Designing a minibinder against a Desulfonauticus DUF4911 protein

Our target was the DUF4911 domain-containing protein from Desulfonauticus, or possibly one domain of it.

Target sequence: MFSCRIYLKIPRSEIAYLKFLIEGWDNLAYFTVIDKYKAVVQLVCSKDYLQQVLFFLKKINSELNIDIIYVKEEI

Starting minibinder: GKSPAELLAGMSTRAHYAILVALGVRRRAYRELGDNITAETVAEFFKRHPPSRRALRRGMRRLQRLEKKVPGKAREEVRMMMELVRVMAN

Backbone model:
Amino acid sequence: MFSCRIYLKIPRSEIAYLKFLIEGWDNLAYFTVIDKYKAVVQLVCSKDYLQQVLFFLKKINSELNIDIIYVKEEI
Amino acid sequence: GKSPAELLAGMSTRAHYAILVALGVRRRAYRELGDNITAETVAEFFKRHPPSRRALRRGMRRLQRLEKKVPGKAREEVRMMMELVRVMAN
Repeated sequence: MFSCRIYLKIPRSEIAYLKFLIEGWDNLAYFTVIDKYKAVVQLVCSKDYLQQVLFFLKKINSELNIDIIYVKEEI
Repeated sequence: GKSPAELLAGMSTRAHYAILVALGVRRRAYRELGDNITAETVAEFFKRHPPSRRALRRGMRRLQRLEKKVPGKAREEVRMMMELVRVMAN
């Protein structure tokens, strides 16, 4: 298994800031907007980085109101 | 008129990460600080590693772009980061 997908629901107004952080704190994850209107976004990271990505999200969550919907490890 | 340390103290945790991203120093910051990213540790980091003029200009451009995309209190915080960049450039 080479990748994990993390599905997040965030306030629509926070998409740009989160994207800036995730893409700029690089090698963690790729950022994709799944549903612009419902503000569902997807992060794709390697299995090796999954815990680091989750820790980062937890650390910044108080300012971003991030709701982790679903984490899928792909085989 | 605030010092870099004073400006950083008024910022959120996400802003401490964001300024390191904007200035292109996140890899060195992670190597030296690990997960200990706070106003105090970032201020000390910039004392040890003053950003180059090029990094400050690039960081300002990145923050200006972000400012246009975020609303409300997030925008105000991005403006604080821009002020930090201006202060460090002087």

All structures here were predicted, and computation, not measurement, decided whether a swap strengthened binding, weakened it or left it alone.

We began with tyrosine in place of Glu77, in the binder's sixth helix, and the modelled interface deteriorated. The glutamate had formed a hydrogen bond with the target's Tyr17, whereas the new ring found no steady partner. A carboxylate is a good acceptor for a tyrosine hydroxyl, so losing that pairing was a plausible cost. The starting design remained our template, the best so far and the basis for the next swap.

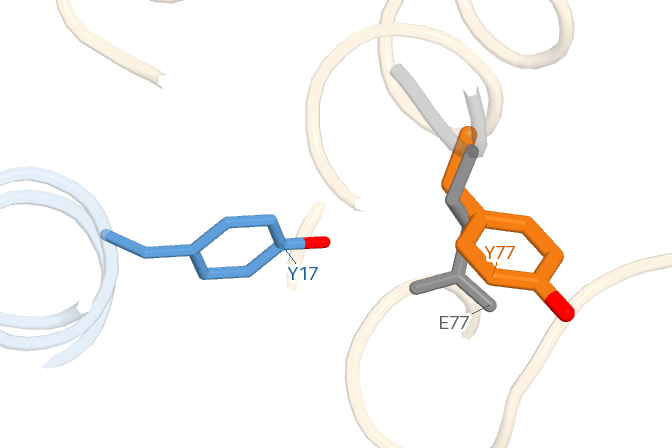
Tyrosine in place of binder Glu77 near target Tyr17, with the old side chain gray, the new one orange and the target's residues blue. Only one of the repeated predictions is pictured each time, with dashes for its possible hydrogen bonds; the text follows the consensus of the predictions, so the two can differ.

Next came glutamine in place of Val21, in the binder's second helix, which left the modelled interface about level. Valine had rested against the target's Phe20, Gly24 and Trp25. Glutamine gave up Trp25 but added a hydrogen bond to the backbone of Gly24. The trade seemed to be even, and we kept the valine.

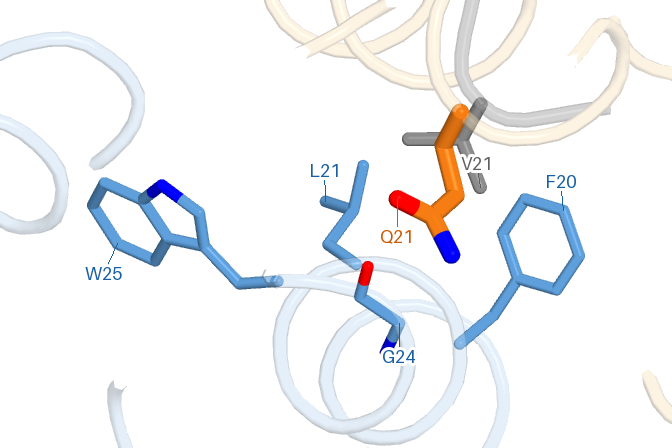
Glutamine in place of binder Val21, with target Phe20, Leu21, Gly24 and Trp25.

With proline in place of Arg27, in the binder's third helix, the modelled interface held steady. The arginine had only grazed the target's Asp26 and Asn27. Proline lay against the target's Trp25, as its ring often does with aromatics, but the binder's neighbouring Arg26 lost its own contact with that tryptophan. The template stayed as it was.

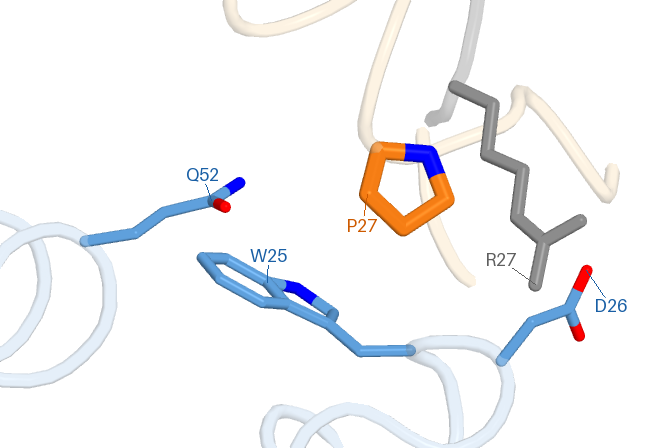
Proline in place of binder Arg27, with the old binder laid onto the new pose and target Trp25, Asp26 and Gln52 shown.

One position earlier in that helix, glutamate in place of Arg26 made little difference to the modelled interface. Arginine had made a salt bridge with the target's Asp26, hydrogen-bonded to the Gly24 backbone and leaned on Trp25. Glutamate simply lay against Gly24 and Trp25. We did not keep it, but a tolerated charge reversal suggested that the salt bridge was worth little.

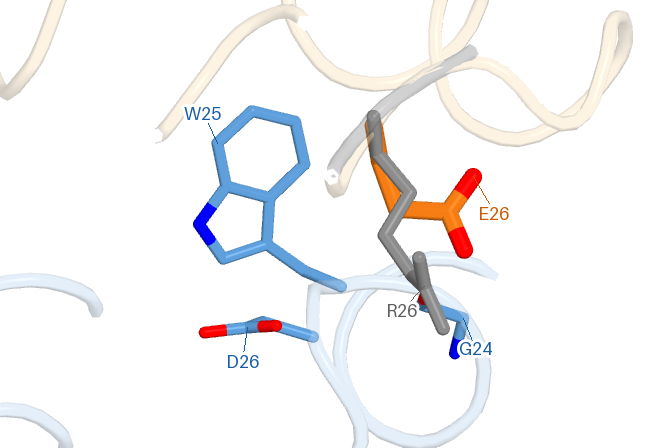
Glutamate in place of binder Arg26, with target Gly24, Trp25 and Asp26.

Back in the sixth helix we tried arginine in place of Glu77, and the modelled interface deteriorated sharply. The hydrogen bond to the target's Tyr17 gave way to a salt bridge with its Glu14. The binder's Arg14 had already paired with that glutamate, and its own contacts now shifted, including the loss of a hydrogen bond to the backbone of target Glu63. Another long, positive side chain may have unsettled this corner, and the swap was dropped.

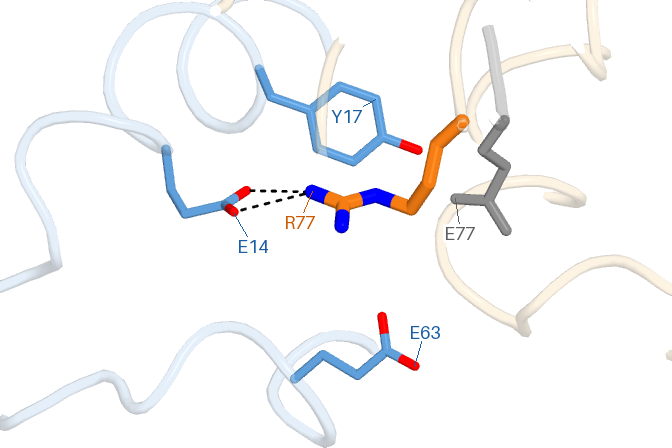
Arginine in place of binder Glu77, with target Glu14, Tyr17 and Glu63.

Tryptophan in place of Glu77 also brought a large deterioration in the modelled interface. For all its surface, the indole only brushed the target's Tyr17. Tyrosine, arginine and tryptophan were all bigger than glutamate, and all gave up its hydrogen bond, so the site appeared to favor a modestly sized acceptor. Glu77 stayed.

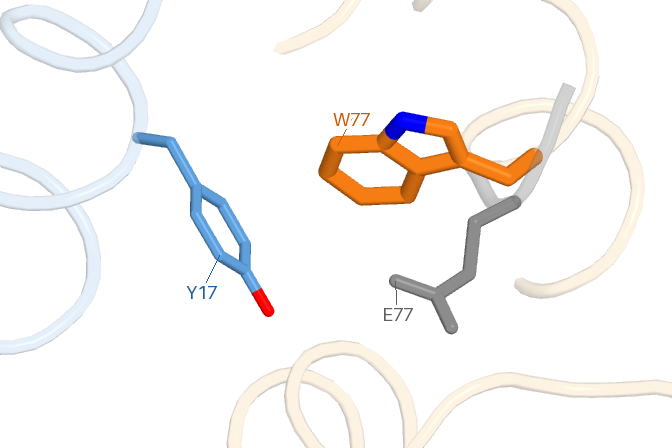
Tryptophan in place of binder Glu77, near target Tyr17.

The next candidate carried proline in place of Asp35, in a binder loop, and its modelled interface was essentially unchanged. Both residues sat against the target's Phe55 and hydrogen-bonded to its Lys59 through the binder's backbone. That bond needed no particular side chain, which probably explained the tolerance. We left the aspartate in.

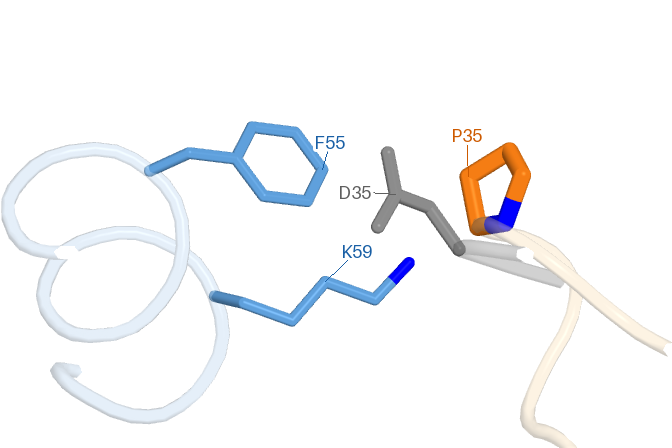
Proline in place of binder Asp35, with target Phe55 and Lys59.

In the binder's fifth helix, glutamine in place of Lys69 neither improved nor worsened the modelled interface appreciably. Lysine had lain against the target's Ala16, which the shorter glutamine hardly reached. An alanine side chain offers a charge nothing to pair with, and this contact looked minor. The template was unchanged.

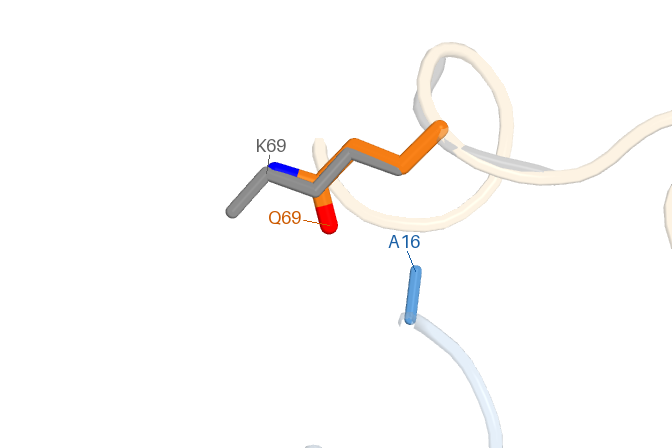
Glutamine in place of binder Lys69, beside target Ala16.

We then put glycine in place of Val21, in the second helix, and the modelled interface improved. Valine's contacts with the target's Phe20, Gly24 and Trp25 shrank to a faint touch on Gly24. However, the binder's Ala22 and Leu63 now reached Phe20, and its Arg14 gained a backbone hydrogen bond to target Glu63, although the binder's Tyr17 lost contact with Trp25 and its hydrogen bond to target Lys59. Removing the side chain may have let the helices settle closer, which neither valine nor glutamine would have allowed. This candidate became the template.

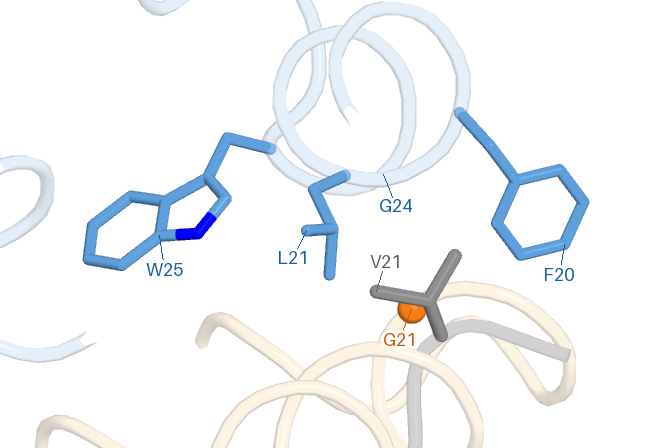
Glycine in place of binder Val21, with target Phe20, Leu21, Gly24 and Trp25.

On that template, alanine in place of Leu66, in the fifth helix, made the modelled interface deteriorate severely. Leucine had spanned the target's Ala16 and Phe20, while alanine reached only Phe20. The binder's Arg62 also slipped off Phe20, and its Lys69 off Ala16. This nonpolar patch seemed to need a substantial hydrophobic side chain to cover it, so we kept the leucine.

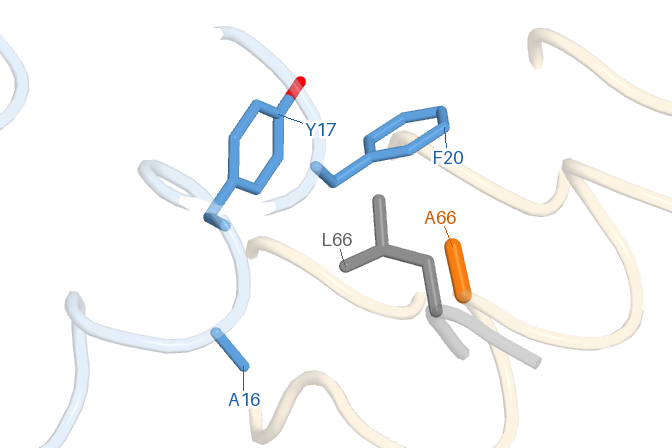
Alanine in place of binder Leu66, with target Ala16, Tyr17 and Phe20.

With serine in place of Ala74, in the sixth helix, the modelled interface stayed much the same. Both small side chains nestled against the target's Tyr17, and the added hydroxyl made no hydrogen bond to the target. Alanine remained in the template.

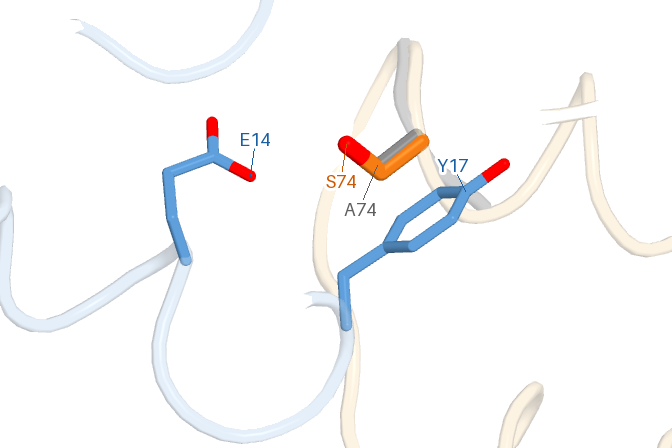
Serine in place of binder Ala74, with target Glu14 and Tyr17.

Aspartate in place of Arg14, in the second helix, was followed by a steep deterioration of the modelled interface. Arginine had formed a salt bridge with the target's Glu14, stretched along its Tyr17, Ile60, Glu63 and Leu64, and hydrogen-bonded with Glu63. The candidate could not be placed on the target with confidence, so its contacts were unknown. Presumably a short acid lacked the reach and was repelled by the target's glutamates. Arg14 stayed.

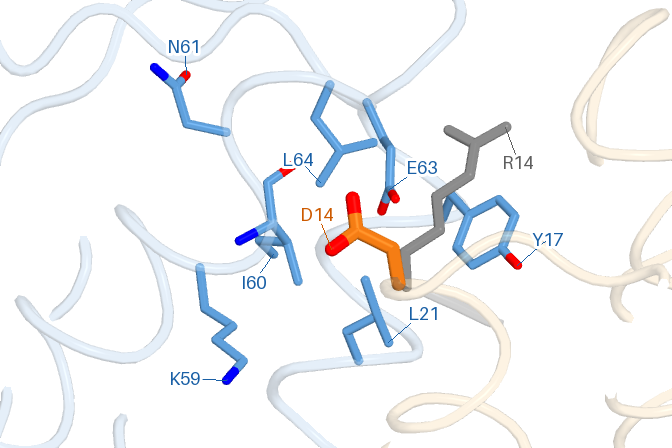
Aspartate in place of binder Arg14, with the variant laid onto the earlier design's pose among target Glu63, Tyr17, Ile60 and Leu64.

Returning to the third helix, we tried lysine in place of Arg26, and the modelled interface was about as before. In this template the arginine had lain on the target's Trp25 and Phe56. Lysine touched Gly24 and Trp25 and hydrogen-bonded to the backbone of target Leu21. One long, positive side chain apparently served as well as another, and we did not carry the swap forward.

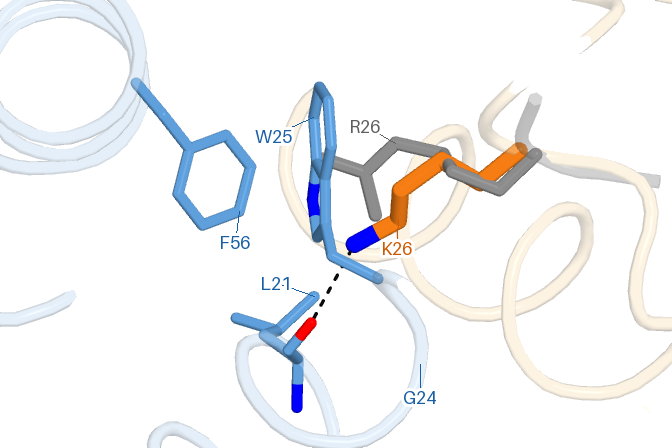
Lysine in place of binder Arg26, with target Leu21, Gly24, Trp25 and Phe56.

With glutamine in place of Met81, in the sixth helix, the modelled interface improved. Methionine had scarcely met the target's Tyr17, but the glutamine amide hydrogen-bonded to it. The binder's Thr13 also gained a hydrogen bond to target Glu63. Glutamine lay a helical turn from the binder's Glu77, and giving the tyrosine another polar partner was a likely source of the gain. We adopted this candidate as the template.

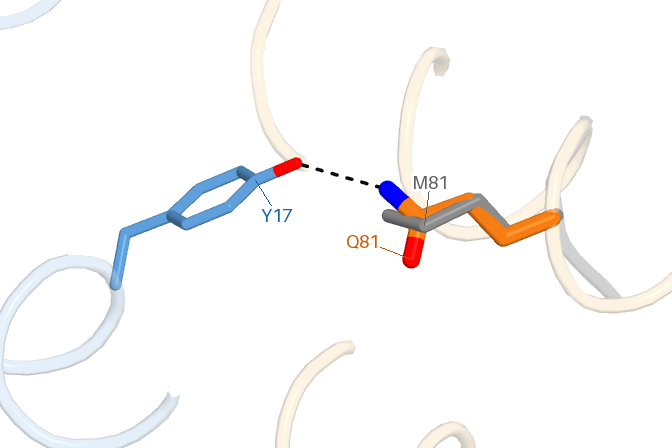
Glutamine in place of binder Met81, near target Tyr17.

Then came methionine in place of Arg26, in the third helix, and here the modelled interface improved. Arginine had been touching the target's Trp25 and Phe56 and hydrogen-bonding to its Leu21 backbone. Methionine kept only Trp25, but the binder's Tyr17 regained that ring and its Arg27 hydrogen-bonded to the Trp25 backbone. An uncharged, flexible chain may have suited this aromatic surface better than arginine, lysine or glutamate, whose charges prefer to stay in water. The methionine joined the template.

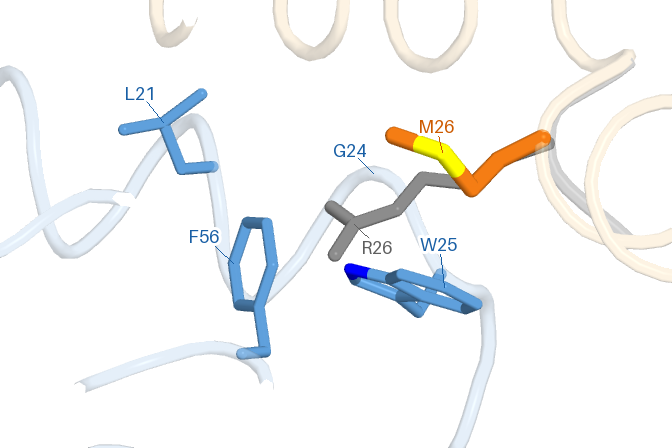
Methionine in place of binder Arg26, with target Leu21, Gly24, Trp25 and Phe56.

At the same position, phenylalanine in place of Met26 caused the modelled interface to deteriorate. The ring still lay on the target's Trp25, but the binder's Tyr17 and Arg27 lost the contacts they had just gained there, while its Tyr30 picked up target Gln52. Being hydrophobic was apparently not enough, and the rigid ring may have crowded neighbours that methionine could accommodate. We kept Met26.

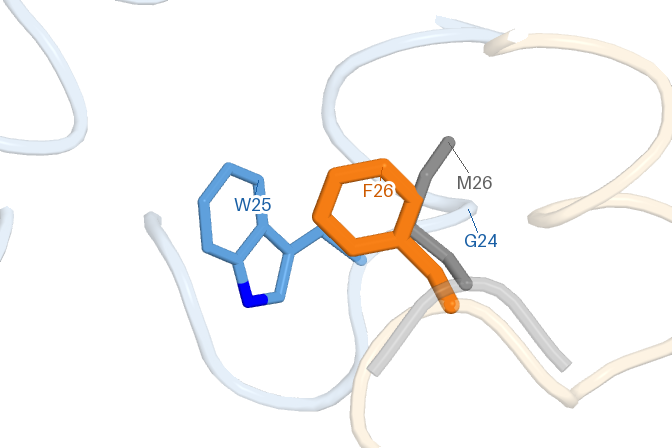
Phenylalanine in place of binder Met26, with target Gly24 and Trp25.

The best design overall therefore carried glycine in place of Val21, methionine in place of Arg26 and glutamine in place of Met81. Its modelled interface was greatly improved over the starting one and was predicted with confidence.

Final minibinder: GKSPAELLAGMSTRAHYAILGALGVMRRAYRELGDNITAETVAEFFKRHPPSRRALRRGMRRLQRLEKKVPGKAREEVRMQMELVRVMAN

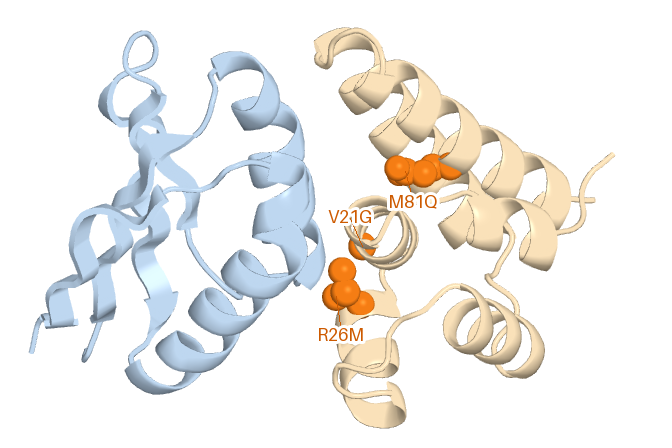
The whole final complex, with the target pale blue, the binder pale orange and the side chains that differ from the start as orange spheres.

So what did this target want from a binder? The predictions favored a long, positive arginine at binder position 14, reaching the target's Glu14 and lying along its Glu63 and Leu64. They favored a sizeable hydrophobic residue, leucine, at binder position 66, over the target's Ala16 and Phe20. Around the target's Tyr17 they favored hydrogen-bonding partners, glutamate at binder position 77 and glutamine at 81. Near the target's Gly24 and Trp25, they preferred glycine at binder position 21 and a flexible, nonpolar methionine at 26. Binder positions 27, 35, 69 and 74 each tolerated the one alternative tried.

The things to avoid, by these predictions, were a short acid at binder position 14, a shrunken side chain at 66, a large aromatic or arginine at 77, and a rigid ring at 26. A new salt bridge or a bigger side chain did not guarantee a better modelled interface, and it paid to watch what each swap did to its neighbours.